The target is a flavin reductase like domain-containing protein from Lentisphaerota. Its site centres on an exposed strand running from Val146 to Met150, with a loop carrying Phe48, Tyr49 and Pro51 on one side and the C-terminal stretch around Leu155, Asp156 and Val158 on the other.

Target sequence: MQREVEAASEGGRAMKTKWPGQIAVVLSRDIKGKCNPITVGWHMTTSFYPPMMAISIGKTRYPCEIICNAKEFIVAFITQSQYEEYMSYGSCTGRNVDKLKEQKTVTRPASRINSVLMDDANSNFVCPLINELETGDHCIFSAEIVSAHMNTKLLDDVK

The starting design is a 92-residue minibinder: MNFDDYLMAMVFVRRKENGNFVAVVFAVDKDGNEVAFKTPELTKEEIKEFIADLVEKMDPKQAFIGVEKDGYASASPLSEEVLKELMEFINQ

The predicted pose of the binder on its target:
Amino acid sequence: MQREVEAASEGGRAMKTKWPGQIAVVLSRDIKGKCNPITVGWHMTTSFYPPMMAISIGKTRYPCEIICNAKEFIVAFITQSQYEEYMSYGSCTGRNVDKLKEQKTVTRPASRINSVLMDDANSNFVCPLINELETGDHCIFSAEIVSAHMNTKLLDDVK
Amino acid sequence: MNFDDYLMAMVFVRRKENGNFVAVVFAVDKDGNEVAFKTPELTKEEIKEFIADLVEKMDPKQAFIGVEKDGYASASPLSEEVLKELMEFINQ
């Protein structure tokens, strides 16, 4: 299920023609070992062989710095009911705040990388970074998917 | 269920209370369409045959497989290690 994400400012009006789109939470661990979440609406599947995915993050934001250093991240897809709970991840810096603890987000260790995943998200994709590409005021981070975690409720809904 | 027809597959093996298994499949077909389906309930021998077909038909980079265990489901690219863990799960 895709959910409408919060509209960008005035400069993003042409991009609204793509709404609604599914929102993701990107998780990465900073140099101090704290895992930082951010909400991201700009993501895509980029390859099937191997399975790969990409995200786009503003160059001056803390998560961009974290991913450049860590070379890995988690992409978690959330439900509509989780959307408002997690909106704050994109609205403030995690540089001096442990956002996961502040919101009491339930996490579990990711396999294959040094990060945590969101236990109650629909899915989590474990993504070691392959390439980064500067694109205007953003960076695109492309990664191979090396593990996928699925909420068991999502498995129940498959016919 | 013919894995020759898919570009990519993610397979989650679920054990039922009666000891049988179901595979839940998320895949991309040759036309690029995303599909999802479940197998019928399979015996232990039938789920092993299902897995053998996956391994025979798909390049390891095109297939993820894993289990649902303790309320959590995960899948990783096919490898000897992943298949060993999967067989241990099935034979429990």

All structures here are models, and every gain, loss or tie in binding is computed rather than measured. Edits are always to the binder, and each round is compared with the baseline, the best design up to that point.

Round 1 is L7A+F64M. Leu7, on the binder's first strand, grazes the target's Phe48, while Phe64, on the fourth, lies against Pro51, Ile145, Val146 and Ser147. Predicted binding is essentially unchanged, so the baseline stays. Ala7 rests on Phe48, Met64 reaches Ile145, Ser147 and Ala148, and the binder's Asp59 loses its hydrogen bond to Tyr49. A flexible hydrophobic chain seems an adequate substitute for the ring.

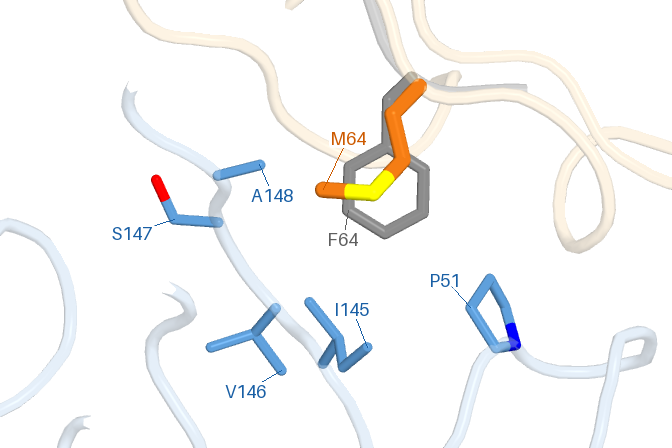
F64M beside the target's Pro51 and Ile145 to Ala148, with the old side chain gray, the new one orange and target residues blue. Each close-up shows one of several predicted models, with close polar atoms joined by dashes; the text goes by what most predictions agree on, which may be fewer bonds.

Round 2 tries A75Y on the fifth strand, where the backbone of Ala75 hydrogen-bonds to the target's Ser147 and Ala148. Predicted binding is reduced. Tyr75 keeps those bonds and leans on Ala148 and Met150, but the binder shifts, gaining hydrogen bonds to Arg108, Asp119 and Asp120 while losing packing on Ile145 and Val158. The ring probably needs more room than the paired strands allow.

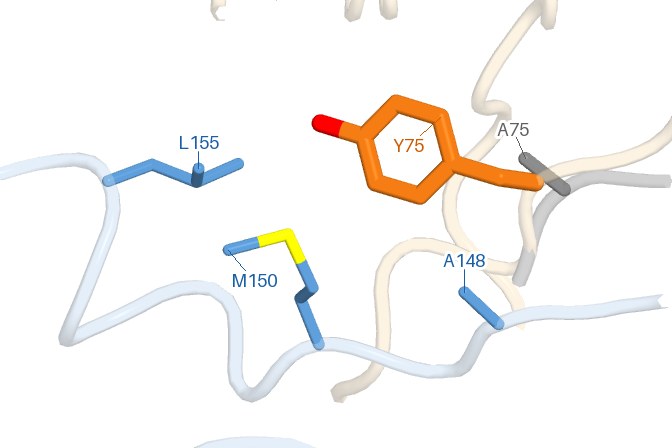
A75Y with the target's Ala148, Met150 and Leu155.

Round 3 combines F64L+Y72D. Phe64 covers the patch around the target's Pro51, and Tyr72, on the fifth strand, lies against Arg108. Predicted binding is improved, and this becomes the baseline. Leu64 keeps only the Pro51 contact, while Asp72 forms a salt bridge with Arg108 and a hydrogen bond to His149. The charge pairing is an appealing explanation, though neither edit is tested alone.

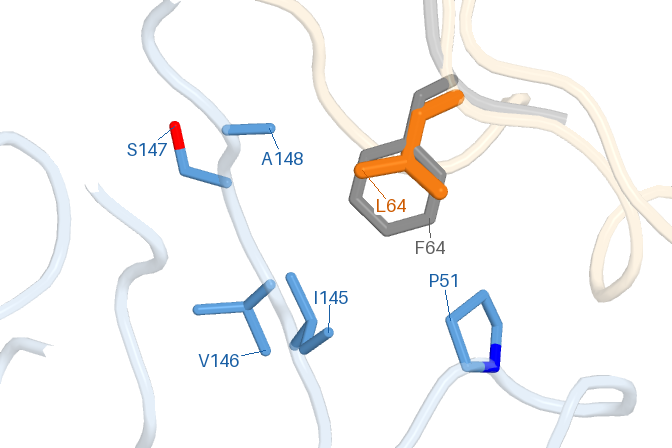
F64L with the target's Pro51 and Ile145 to Ala148.

Round 4 makes the single edit M10F on the first strand, where Met10 touches the target's Phe125. The result is stronger predicted binding, and Phe10 is carried forward. It contacts Pro51 and Ala148 as well as Phe125, so a broad, rigid ring likely fills this hydrophobic hollow better than methionine does. The binder's Arg14 loses a hydrogen bond to the Thr152 backbone along the way.

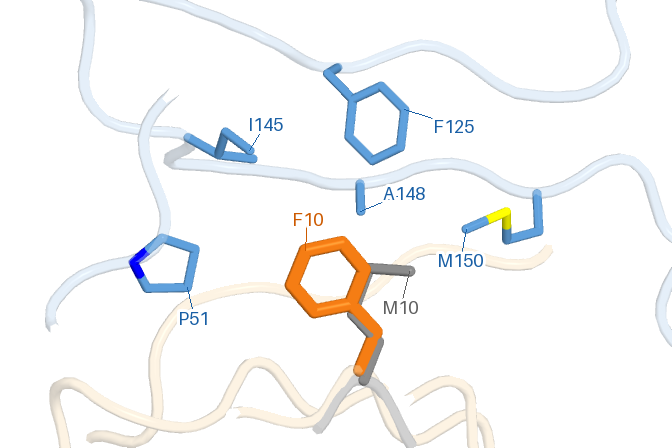
M10F among the target's Pro51, Phe125, Ile145, Ala148 and Met150.

Round 5 is L7F, replacing a leucine that now rests on the target's Phe48. Predicted binding stays about the same, and the edit is not kept. Phe7 meets that same residue and finds no other partner, which suggests that extra bulk has little to fill here.

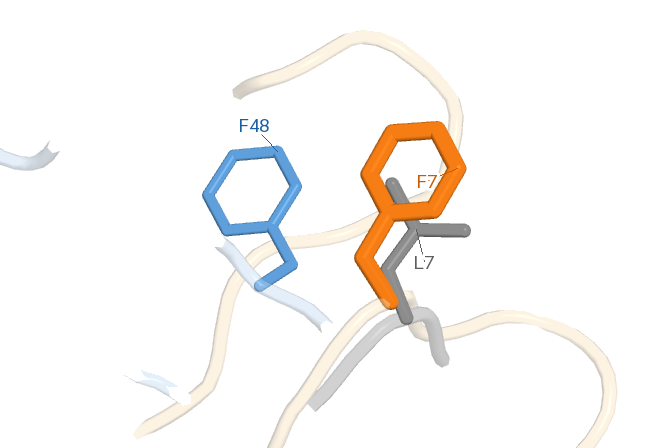
L7F next to the target's Phe48.

Round 6 brings K38W+E68F. Lys38, on the third strand, hydrogen-bonds to the backbone of the target's Val158 and lies along Val158 and Lys159. Glu68, on the fourth, touches Thr152. Predicted binding is much weaker. The model cannot place the binder reliably, so there are no new contacts to interpret. Replacing two flexible, charged residues with large rings may disrupt the fit around the target's tail.

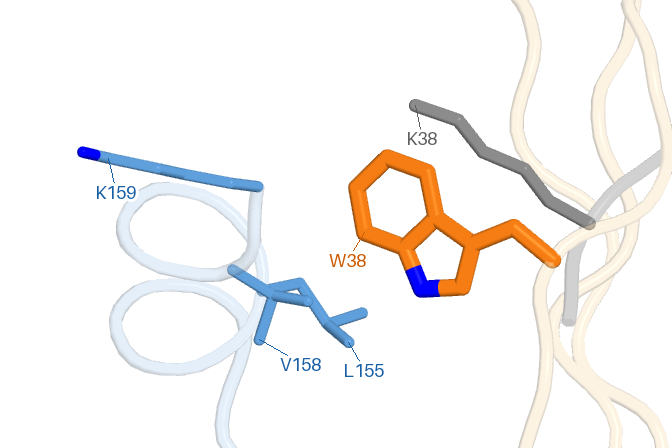
K38W with the target's Leu155, Val158 and Lys159.

Round 7 pairs L7F+F37Y. Leu7 sits on the target's Phe48, and Phe37, on the third strand, only skims Val158 and Lys159. Predicted binding is effectively unchanged, and the baseline holds. Phe7 again meets Phe48, Tyr37 just brushes Val158, and the binder's Arg14 regains its bond to Thr152. Both edited positions appear to be peripheral.

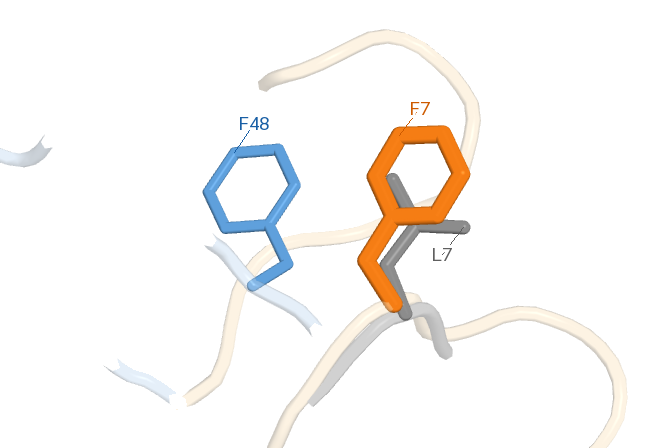
L7F and the target's Phe48.

Round 8 is K38T+A73Y. Lys38 holds the target's Val158 and Lys159, while Ala73, on the fifth strand, pairs backbones with Met150 and nestles against Met150 and Leu155. Predicted binding is sharply reduced. Thr38 still bonds to the Val158 backbone but gives up the lysine's packing. Tyr73 keeps the strand pairing and the Leu155 contact, yet no longer packs against Met150. The binder's Ala36 and Glu68 also come away from Val158 and Thr152. A shorter chain at 38, crowding at 73, or both could be loosening this side.

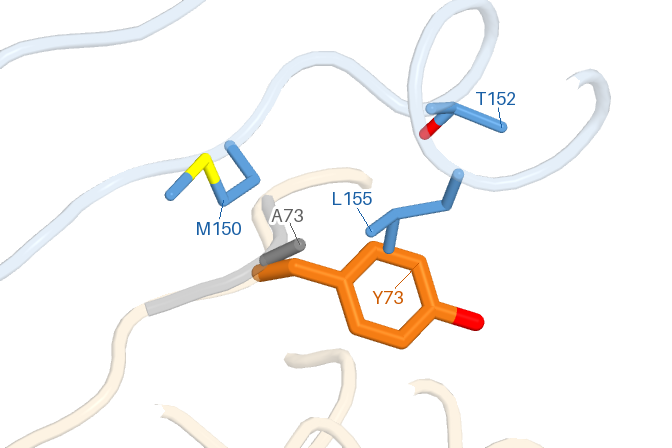
A73Y with the target's Met150, Thr152 and Leu155.

Round 9 tests L64T, at a leucine that contacts the target's Pro51 and Ser147. Predicted binding comes out weaker. Thr64 hardly reaches Pro51 and leaves Ser147 behind. Threonine is probably too short and polar for a spot that accommodates phenylalanine, methionine and leucine.

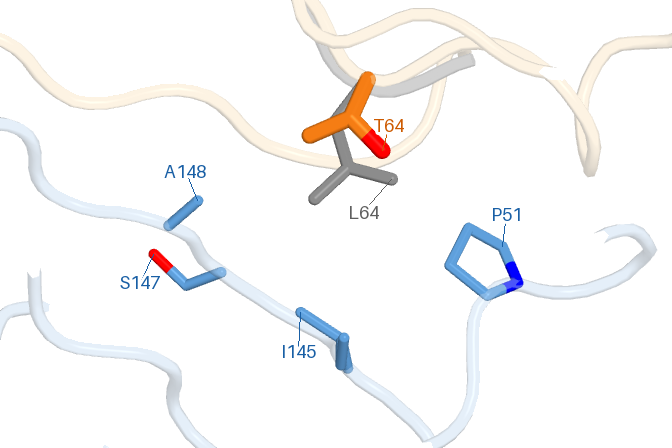
L64T with the target's Pro51, Ile145, Ser147 and Ala148.

Round 10 joins E68Y+S74P. Glu68 touches the target's Thr152, and Ser74, in the middle of the fifth strand, touches His149. This design has far weaker predicted binding. Tyr68 adds Leu155 and Pro74 stays on His149, while the binder's Lys38 gains a bond to the Asp156 backbone. However, Phe26 loses Met150, Ala36 loses Val158 and Lys38 loses Lys159. Proline lacks a backbone NH and may distort the strand, although the tyrosine could also be responsible.

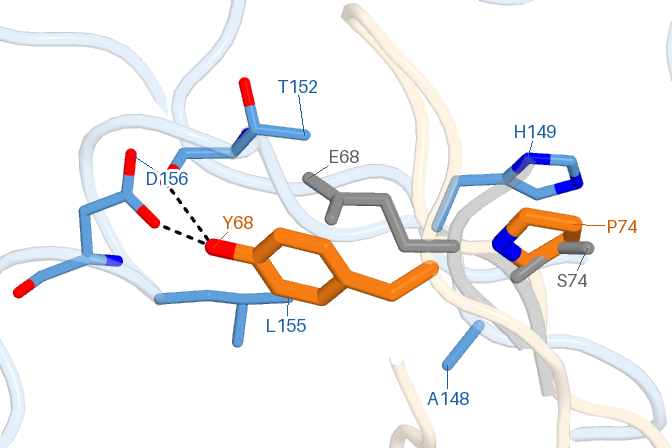
E68Y+S74P with the target's Ala148, His149, Thr152, Leu155 and Asp156.

Round 11 is D59M, in a binder loop where Asp59 lies against the target's Tyr49 and hydrogen-bonds to it. Predicted binding is reduced. Met59 keeps the contact but not the bond, and the binder's Phe10 slips off Pro51. Either loss might contribute, but the same hydrogen bond disappears in round 1 with no net cost, so it is an incomplete explanation.

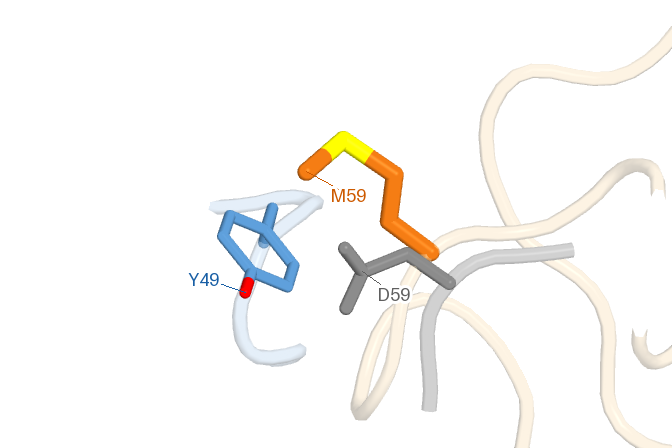
D59M beside the target's Tyr49.

Round 12 combines L64R+S74P, replacing the leucine on the target's Pro51 and Ser147 and the serine on His149. Predicted binding is greatly reduced, and no dependable bound arrangement emerges. Arginine would put a charge into a largely nonpolar patch, and proline again interrupts the pairing strand. Either could plausibly be enough.

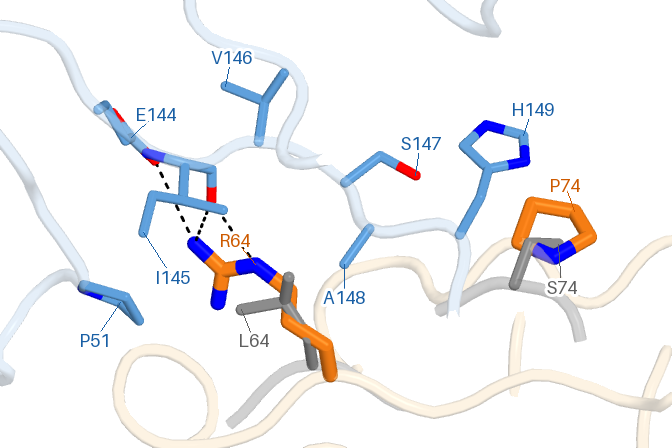
L64R+S74P with the target's Pro51 and Glu144 to His149.

Round 13 makes D59W+S76V. Asp59 hydrogen-bonds to the target's Tyr49, and Ser76, on the fifth strand, only lightly touches Arg112, Val146 and Ser147. Predicted binding is stronger, and both edits enter the baseline. Trp59 has no consistent target partner, and Val76 is as marginal as the serine was. Elsewhere, the binder's Lys38 gains hydrogen bonds to the backbones of Asp156 and Lys159, while Asp72 loses its bond to His149. The edited residues' own contacts do not explain the gain. Valine favors strands and may steady this one, but its effect cannot be separated from the tryptophan's.

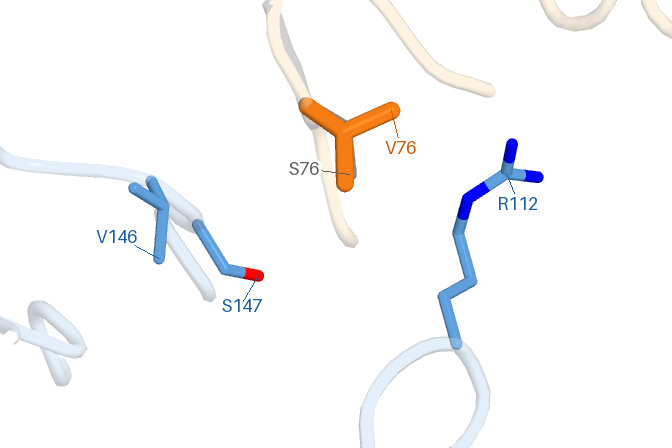
S76V with the target's Arg112, Val146 and Ser147.

Round 14 is R14Y+D72P. Arg14, on the first strand, forms a salt bridge with the target's Asp156. Asp72 forms one with Arg108 and now also hydrogen-bonds to Ser111. Predicted binding is far weaker, with the binder's position left uncertain. Removing both salt bridges is a likely cause, perhaps compounded by a proline in the fifth strand.

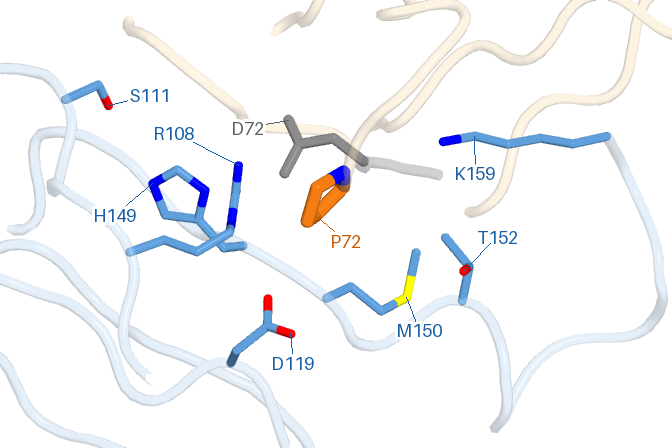
D72P with target residues including Arg108, Ser111, Asp119 and His149.

Round 15 tries R14H+K38E. Arg14 pairs with the target's Asp156, and Lys38 runs along Val158 and Lys159, bonding to their backbones and to that of Asp156. Predicted binding is heavily reduced, and the model settles on no trustworthy complex. Histidine is shorter than arginine and mostly neutral, while glutamate brings negative charge near Asp156 and the backbone carbonyls. Together they probably undo the hold on the tail.

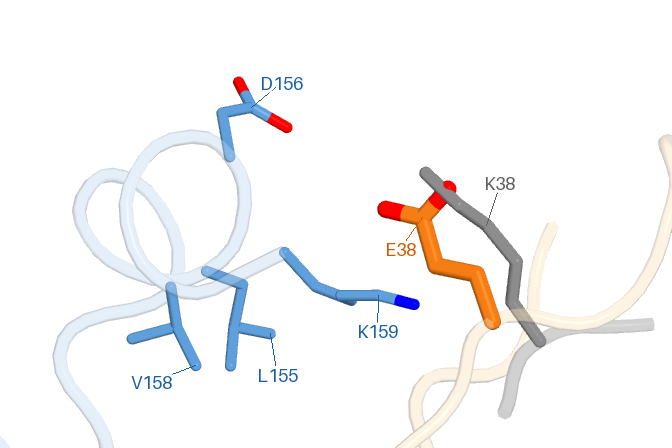
K38E with the target's Leu155, Asp156, Val158 and Lys159.

The best design overall is the one from round 13, carrying M10F+D59W+F64L+Y72D+S76V. Its predicted binding is much stronger than the starting design's, and its interface is modelled with confidence.

Final sequence: MNFDDYLMAFVFVRRKENGNFVAVVFAVDKDGNEVAFKTPELTKEEIKEFIADLVEKMWPKQALIGVEKDGDASAVPLSEEVLKELMEFINQ

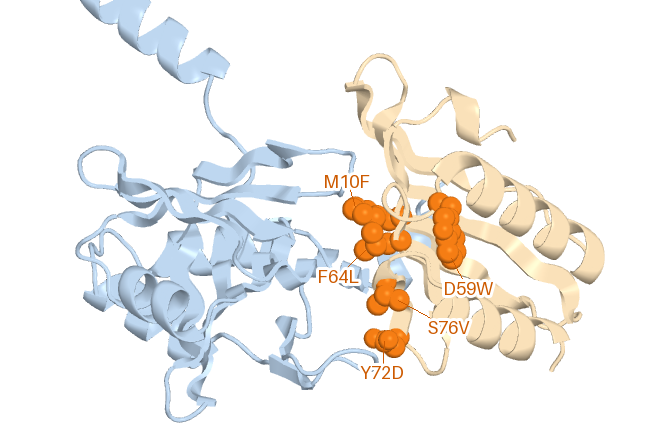
The whole final complex, with the target pale blue, the binder pale orange and side chains that differ from the start as orange spheres.

Against this target, the predictions favor a binder strand that pairs with the backbone of Ala148 and Met150. Keep alanine at 75 and probably at 73, and avoid proline at 72 and 74, bearing in mind that the prolines appear only in paired edits. Beside that strand, the models favor hydrophobic cover: phenylalanine at 10 for the target's Pro51 and Phe125, and a nonpolar chain such as leucine at 64 rather than threonine or, probably, arginine. The binder's unedited Phe12, Val24 and Phe26 cover the Met150, Leu155 and Val158 surface, and Met8 and Val28 meet Phe48.

Around the rim, the predictions favor complementary polar groups, with the binder's Asp72 facing Arg108, Arg14 facing Asp156, and the long Lys38 reaching the tail's backbone. Every design that replaces Arg14 or Lys38, or puts an aromatic at 68, has much weaker predicted binding, though always with another edit present. Trp59 and Val76 are supported only as a pair, and the edits tried at 7 and 37 make little difference.